A tryptophan marks this site on the target, a DUF551 domain-containing protein, lying where an acidic N-terminal loop meets a partly hydrophobic face of β-strands. The binder is an antibody Fv, numbered sequentially along each chain.

Target: MDDNGNQWVNVEHRLPESKEGMWSKEVIALTDTGDVFKLSCMGSYWQRTKAFIDSGASKVTHWMPLNYPDD

Starting Fv: VH: QVQLVQSGAEVKKPGSSVKVSCKSSGGIFNNNAISWVRQAPGQGLDWMGGIIAVVDYTAYAQKFQGRVTISADIFSNTAYMELNSLTSEDTAVYFCARGKITPHGVILDVWGQGTTVTVSS VL: QSALTQPPAVSGTPGQRVTISCSGSDSSFESLRVNWYQQFPGTAPKLLIYSNNKRPSVVPDRFSGSKSGTSASLAISGLQSEDEAEYYCAAPSGNVLGQVFGGGTQLTVL

The predicted pose of the binder on its target:
């Protein structure tokens, strides 16, 4: 298959890795409003940027890695 | 209502490059994808790649990886597709299309009129 | 999903119901959502059906879609001469933006 593994990850299945008390690496996040942002999370808490707030989104539903390495 | 207007037809020599533009009318903050799809004469639709401009995310079909560059200028509402190292097999109509992004794929709900690129020596 | 198979041609007479099939290459197709596009000669494709069976409001309700197992289907009831066109199915492939199209089906109205 020519699938390169760039697929949405459901937040209910897995969250971006973060160390306790630290933000994750920035990821591409899809929200409940259908908007897409670059966001980080700390545990299960997602960054609330101005763009996120202005969109009216209440939660991130899916994410994928930014700068997706093949190895 | 959104419309996509593409740049005009191009005639190119083998080994050269082409850059096709796709300008979106309407919508100030467009979080949709722009996809590029080509169609060789008498052939079907062939997805080349796409971009989510607001997060500068691009993805390409493996067939075109290394030869195609897709970019966008959010302020001018214009996307671009550049295809390098052209051969006669690249003669086709090149479409841009707006994609509604969902967890289950992209829905190409608005299409540009197409740009004919002819590659001949 | 690497390939979608469509019949190259189907035909019907005005008023009849015709179907156009779209088959996936393996069982991964079962979880995918299929879109359908209509293309008249010399024009761009347009969205006809999305997410297996949903219809944009501008598309007449005589167009419908369904999906079961490794096969999706576009049905056109009350066939009209203006339905003569090429029809493509599409499914997600490779990445969040990626798509694979079927080879297309030419519908002829006799």
């Amino acid at each position: 298959m020519d699938d390169n593994g760039n697929q949405w990850v459901n937040v209910e299945h897995r969250l971006p890795e973060s160390k306790e008390g630290m933000w994750s690496k920035e990821v591409i996040a899809l929200t409940d409003t259908g908007d897409v942002f670059k966001l980080s999370c700390m545990g299960s808490y997602w960054q609330r940027t101005k763009a996120f707030i202005d969109s009216g989104a209440s939660k991130v539903t899916h994410w994928m890695p930014l700068n997706y390495p093949d190895d | 209502q959104v419309q996509l207007v593409q740049s005009g037809a191009e005639v190119k020599k083998p080994g050269s490059s082409v850059k096709v533009s796709c300008k979106s009318s309407g919508g100030i903050f467009n979080n949709n994808a722009i996809s590029w799809v080509r169609q060789a004469p008498g052939q079907g639709l062939d997805w080349m790649g796409g971009i989510i401009a607001v997060v500068d995310y691009t993805a390409y079909a493996q067939k075109f990886q290394g030869r195609v560059t897709i970019s966008a200028d959010i302020f001018s509402n214009t996307a671009y597709m550049e295809l390098n190292s052209l051969t006669s097999e690249d003669t086709a109509v090149y479409f841009c299309a707006r994609g509604k992004i969902t967890p289950h794929g992209v829905i190409l709900d608005v299409w540009g009129q197409g740009t004919t690129v002819t590659v001949s020596s | 999903q690497s390939a979608l198979t469509q019949p190259p041609a189907v035909s019907g007479t005005p008023g009849q119901r015709v179907t156009i099939s779209c088959s996936g290459s393996d069982s991964s197709f079962e979880s995918l959502r299929v879109n359908w596009y209509q293309q008249f000669p010399g024009t761009a494709p347009k969205l006809l059906i999305y997410s297996n069976n949903k219809r944009p409001s501008v598309v007449p309700d005589r167009f419908s879609g369904s999906k079961s197992g490794t096969s999706a289907s576009l049905a056109i009831s009350g066939l009209q001469s203006e339905d003569e066109a090429e029809y493509y199915c599409a499914a997600p492939s490779g990445n969040v933006l990626g798509q694979v199209f079927g080879g297309g089906t030419q519908l002829t109205v006799l």

All structures and binding outcomes here are computed predictions, not measurements.

Binder residues carry VH or VL, and the rest belong to the target. At the start, VL V96 lies against that tryptophan, W8, along with Q7 and M64. VH V55, VH Y57, VH I101 and VH P103 cover the strands, while VH N31 hydrogen-bonds to D35. Each mutant is built on the best design so far, the reference.

## Mutant 1

The predicted consequence of VH Y57→F + VL N95→I is weaker binding. Phenylalanine keeps the packing on target I28 and M64 but lacks the hydroxyl for the hydrogen bond to N6. VL I95 still rests on N6 and adds a backbone hydrogen bond to Q7. The missing hydroxyl may be the cost, though neither substitution is tested alone.

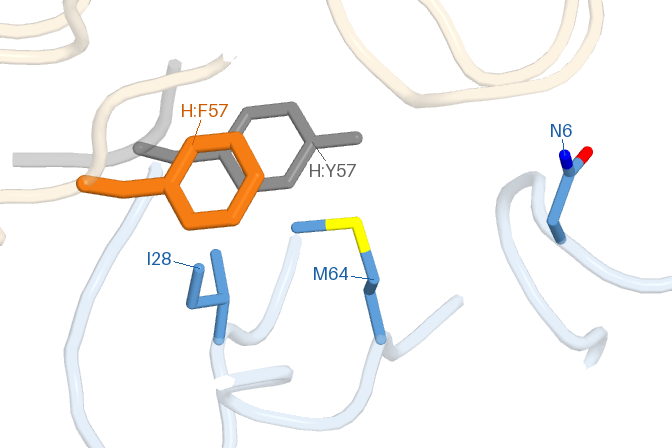
VH Y57→F, with the old side chain in gray, the new one in orange, and target N6, I28 and M64 in blue. Here and below, any dashes link polar atoms that lie close in one sampled model; only those that persist from model to model count as bonds in the text.

## Mutant 2

The modelled interaction of VH N31→F + VL G94→N + VL N95→V loses a great deal of strength against the reference. The mutant cannot be placed reliably, so only the old contacts offer clues. Phenylalanine cannot reproduce an amide's hydrogen bond to target D35, and the VL substitutions may disturb the loop beside N6.

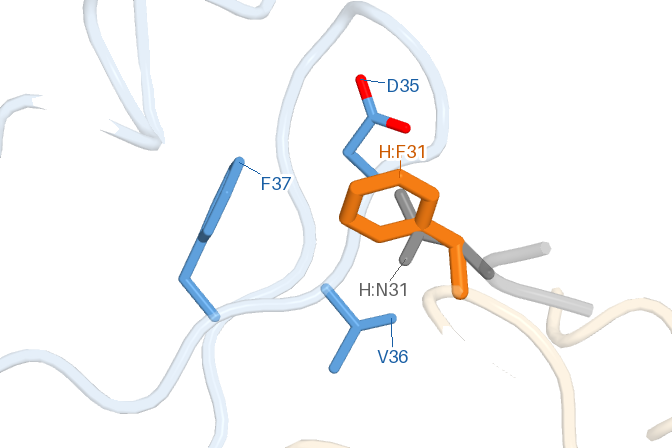
VH N31→F near target D35, V36 and F37.

## Mutant 3

With VH Y57→G + VL D26→Q in place, the binder is predicted to fall far short of the reference. Its position on the target is uncertain. Glycine removes the whole side chain that covers I28 and M64 and bonds to N6. Since VL D26 has no stable target contact, the lost tyrosine is the likelier cause.

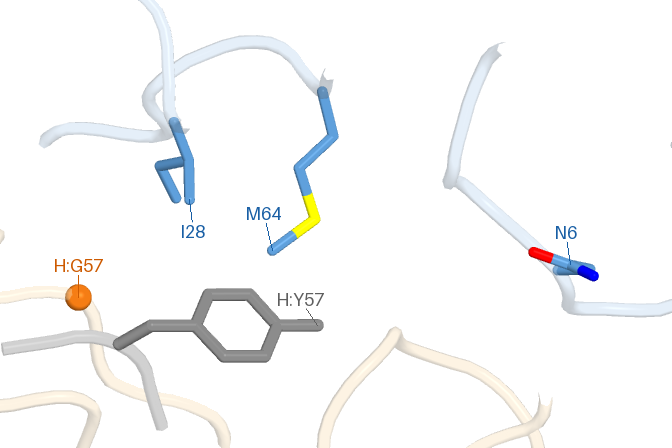
VH Y57→G beside target N6, I28 and M64.

## Mutant 4

The VH V55→Q + VH Y57→I form is expected to grip the target much less tightly. No dependable complex emerges. In the reference, VH V55 nestles among target I28, V36, F37 and K38. A longer, polar glutamine probably suits that mostly greasy patch poorly, while isoleucine gives up the tyrosine's ring and hydroxyl.

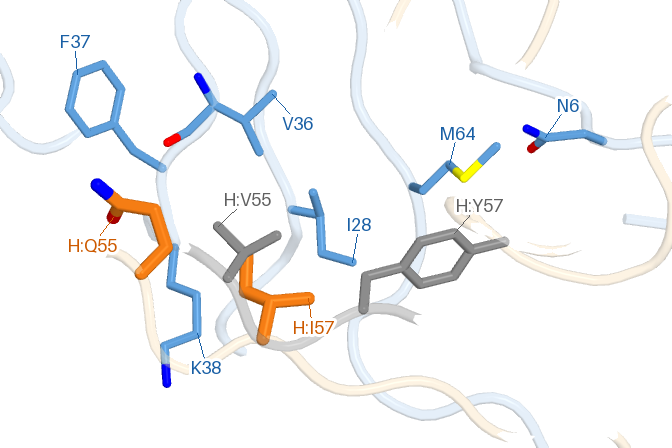
VH V55→Q + VH Y57→I with target N6, I28, V36, F37, K38 and M64.

## Mutant 5

The predicted effect of VH I52→Y + VH I101→D is much weaker binding. The new contacts are unresolved, but in the reference VH I101 packs against target V36 and VH I52 grazes it. Burying a carboxylate against valine would cost hydration with no compensating charge, and tyrosine may crowd the same spot.

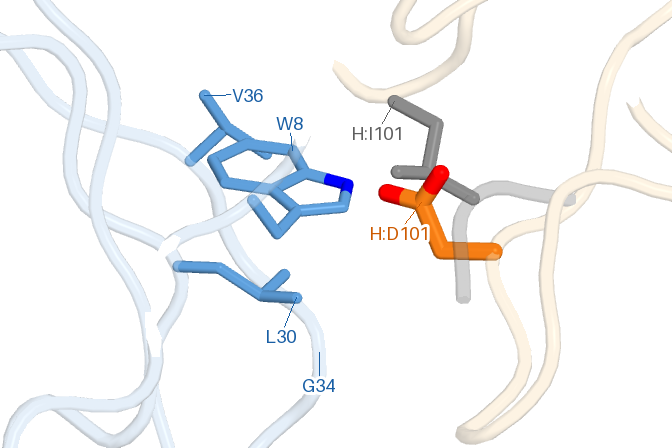
VH I101→D, overlaid on the reference pose, with target W8, L30, G34 and V36.

## Mutant 6

Consider VH Y57→L + VH P103→E + VL D26→Y, which is predicted to worsen binding. This mutant also lacks a trustworthy placement. VH P103 normally rests on target L30 and H62, and glutamate replaces its compact, rigid ring with a flexible charge. Either that or the loss of VH Y57 could account for the drop.

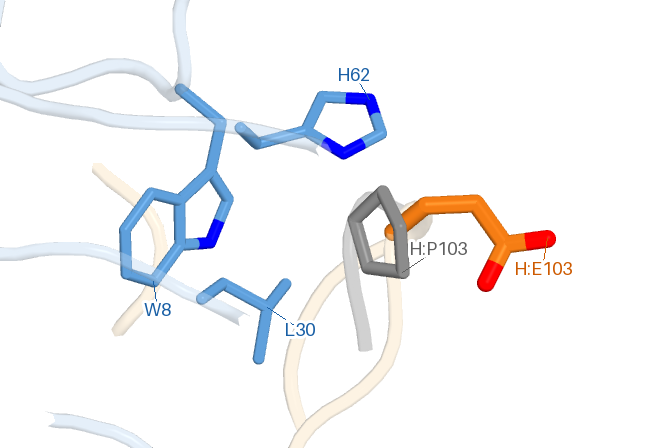
VH P103→E, overlaid on the reference pose, with target W8, L30 and H62.

## Mutant 7

For VL D26→F + VL S28→R, the computed consequence is stronger binding, and this becomes the reference. The contacts explain little: VL position 26 makes no lasting contact before or after, and VL R28 only brushes target M1. Removing an acid and adding a base may make CDR-L1 a better electrostatic match for target D2 and D3.

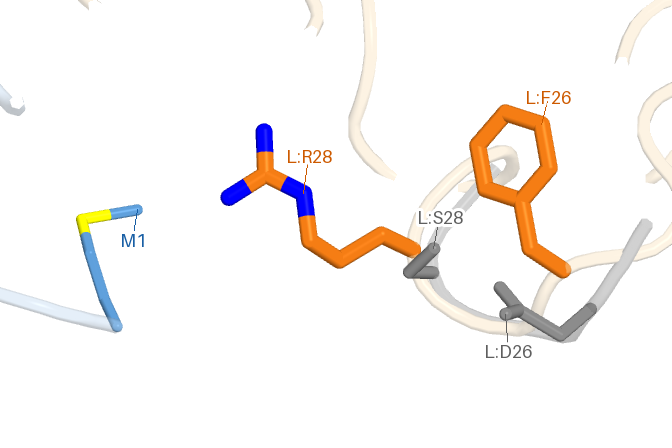
VL D26→F + VL S28→R with target M1.

## Mutant 8

The interaction made by VH V55→W + VL V96→H is predicted to be far weaker than that of the reference. No convincing bound arrangement results. Both valines are closely engaged beforehand: VH V55 sits on the strand patch, while VL V96 pairs its backbone with that of target N6 and contacts Q7, W8 and M64. Bulky rings probably overfill one or both spaces.

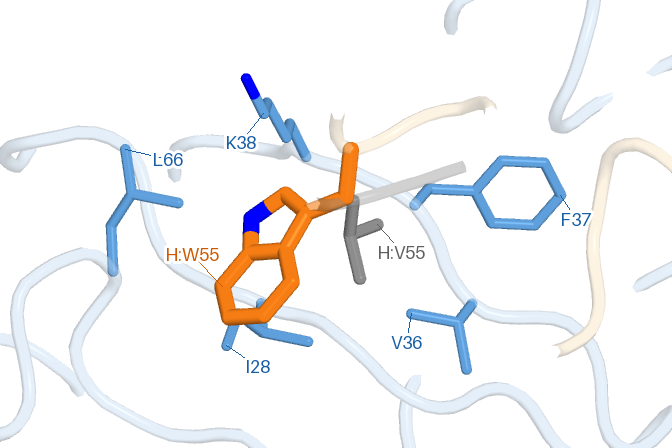
VH V55→W with target I28, V36, F37, K38 and L66.

## Mutant 9

With VH N30→S + VH V54→T in place, the binder outperforms the reference in predicted binding, and both substitutions are carried forward. VH S30 comes just within reach of target D35, where asparagine has no consistent contact. VH T54 skims V36 as valine does. Small hydroxyl side chains may suit this rim, but such faint contacts hardly explain the gain.

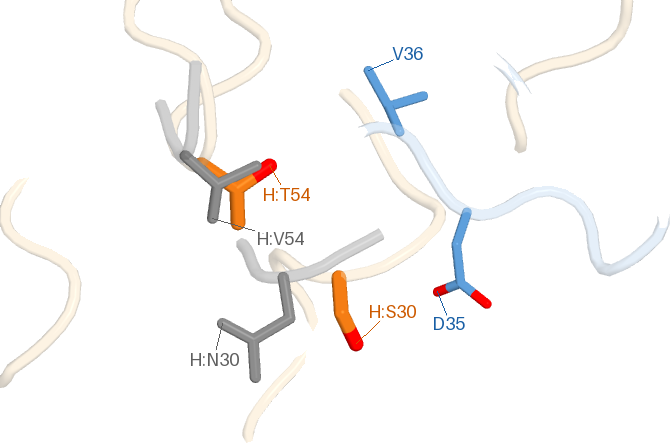
VH N30→S + VH V54→T beside target D35 and V36.

## Mutant 10

The VH S30→N + VH T54→V + VL R33→P form is predicted to hold the target less tightly. It undoes the previous step and loses the light touch on target D35, which supports the value of that VH pair. VL position 33 has no persistent contact either way, although proline could alter its loop.

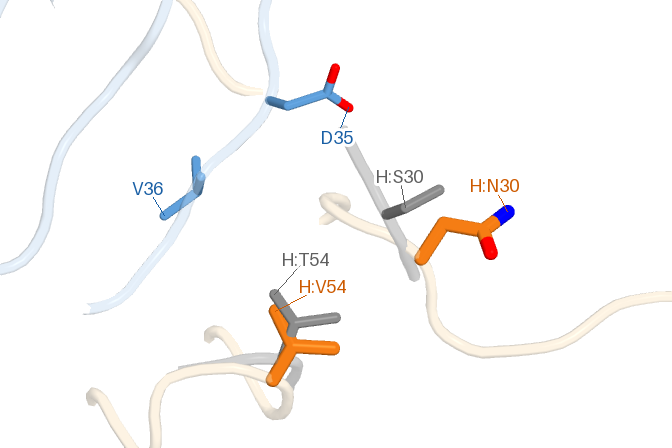
VH S30→N + VH T54→V beside target D35 and V36.

## Mutant 11

The expected effect of VH N31→Q + VH Y57→K + VL G94→N is that binding gets much weaker. VH Q31 keeps the hydrogen bond to target D35 and adds packing on G34, and VH S30 gains bonds to D35 and V36. However, VL N94 loses the glycine's backbone hydrogen bond to Q7. VH K57 also lets go of N6 and brings a charge near hydrophobic I28 and M64. Those costs apparently outweigh the added contacts.

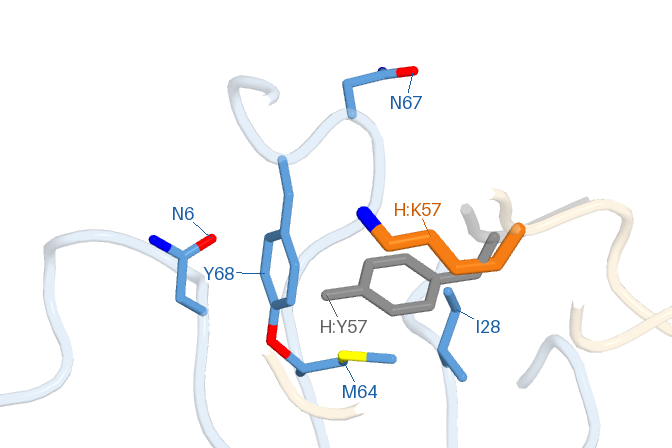
VH Y57→K with target N6, I28, M64, N67 and Y68.

## Mutant 12

Consider VH N31→Q + VL L32→K + VL S93→R, which improves predicted binding and becomes the reference. VH Q31 retains the D35 hydrogen bond, and its extra length reaches target G34 and bonds to the backbone of T33. Previously unengaged VL positions now form salt bridges, VL K32 with D3 and VL R93 with D2.

Nearby, VH S30 bonds to D35, VH I52 settles against V36, and VL S27 gains a backbone hydrogen bond to D2. Both charge pairing and the longer amide plausibly contribute.

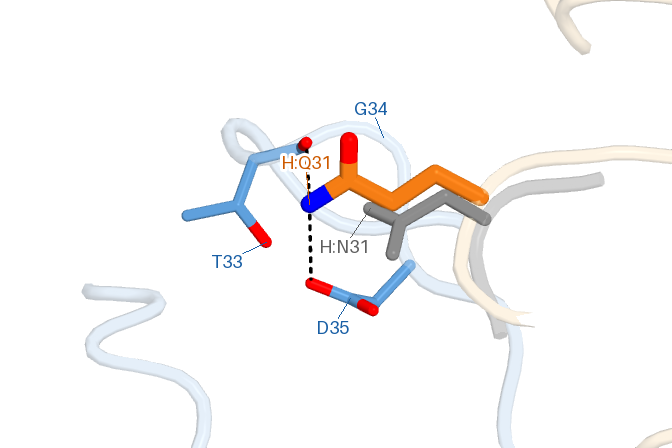
VH N31→Q with target T33, G34 and D35.

## Mutant 13

VL K32→F + VL R93→H + VL N95→P is predicted to result in weakened binding. The salt bridges to target D3 and D2 give way to glancing contacts, as does the packing of VL N95 on G5. VL S27 also loses D2, and VL G94 loses its backbone pairing with N4. Removing the charges probably loosens the target's N-terminal loop, perhaps compounded by the stiff proline.

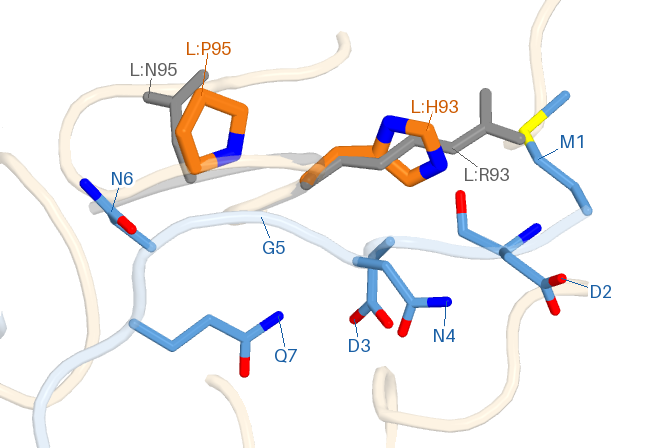
VL R93→H + VL N95→P along target M1 through Q7.

## Mutant 14

The computed interaction of VH T102→P + VL K32→R loses much of the reference's strength. Its geometry is too uncertain to read. VH T102 makes a backbone hydrogen bond to target W8, which proline could disrupt by removing the amide hydrogen or bending CDR-H3. Arginine keeps the charge that pairs with D3, so proline is the stronger suspect, though unproven.

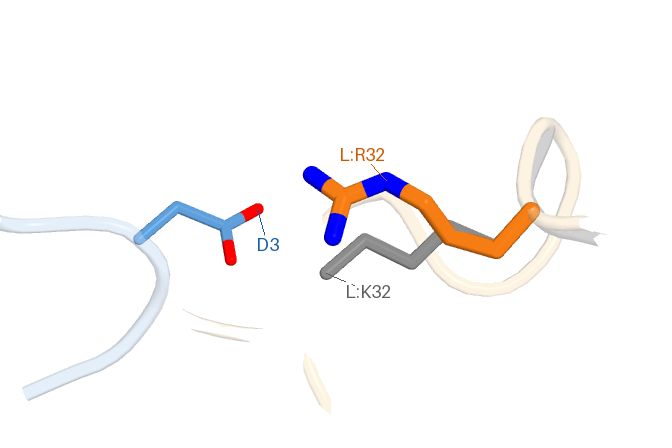
VL K32→R, overlaid on the reference pose, with target D3.

## Mutant 15

With VH Q31→N + VL F26→D in place, the binder is predicted to underperform the reference by a wide margin. The shorter amide keeps target D35 but loses T33 and G34. The supporting contacts of VH S30 and VH I52 disappear, as does the VL S27 hydrogen bond, and a new salt bridge from VH D56 to K38 does not compensate. VL D26 loses a faint contact with D2 and may be repelled by it.

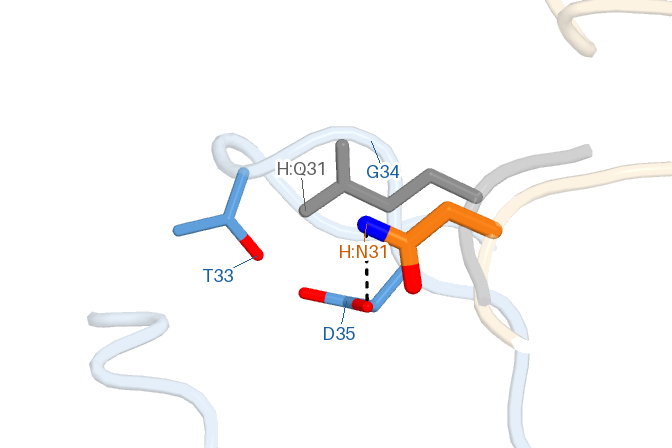
VH Q31→N with target T33, G34 and D35.

## What the target wants

The best design is mutant 12, predicted to bind far better than the start. It carries VH N30→S + N31→Q + V54→T and VL D26→F + S28→R + L32→K + S93→R.

Final Fv: VH: QVQLVQSGAEVKKPGSSVKVSCKSSGGIFSQNAISWVRQAPGQGLDWMGGIIATVDYTAYAQKFQGRVTISADIFSNTAYMELNSLTSEDTAVYFCARGKITPHGVILDVWGQGTTVTVSS VL: QSALTQPPAVSGTPGQRVTISCSGSFSRFESKRVNWYQQFPGTAPKLLIYSNNKRPSVVPDRFSGSKSGTSASLAISGLQSEDEAEYYCAAPRGNVLGQVFGGGTQLTVL

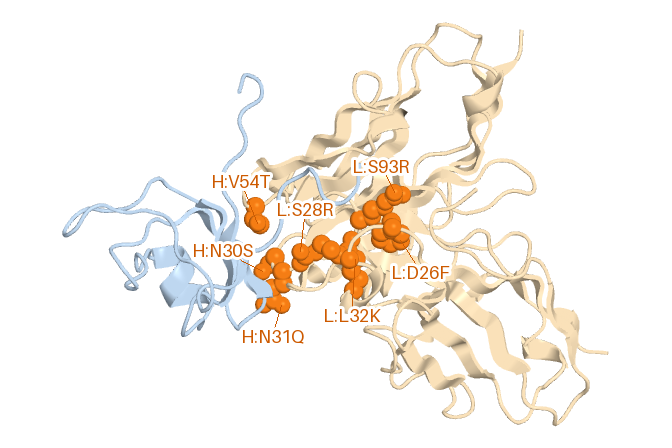
The final complex, with the target in pale blue, the binder in pale orange, and side chains that differ from the start as orange spheres.

Because substitutions always come in groups, preferences at single positions are inferences. On the strands, the predictions favor well-fitted, largely nonpolar side chains: VH V55 among I28, V36, F37 and K38, VH Y57 over I28 and M64, VH I52 and VH I101 on V36, and VH P103 on L30 and H62. Around D35 they favor neutral hydrogen-bond donors, VH S30 and VH Q31.

Along the N-terminal loop they favor positive charge, VL K32 and VL R93, opposite D3 and D2. They also favor keeping the backbone hydrogen bonds of VL G94, VL V96 and VH T102. They argue against bulk at VH 55 or VL 96, charge on the hydrophobic face, replacing VH Y57 or VL G94, new prolines in the binding loops, and an acid at VL 26.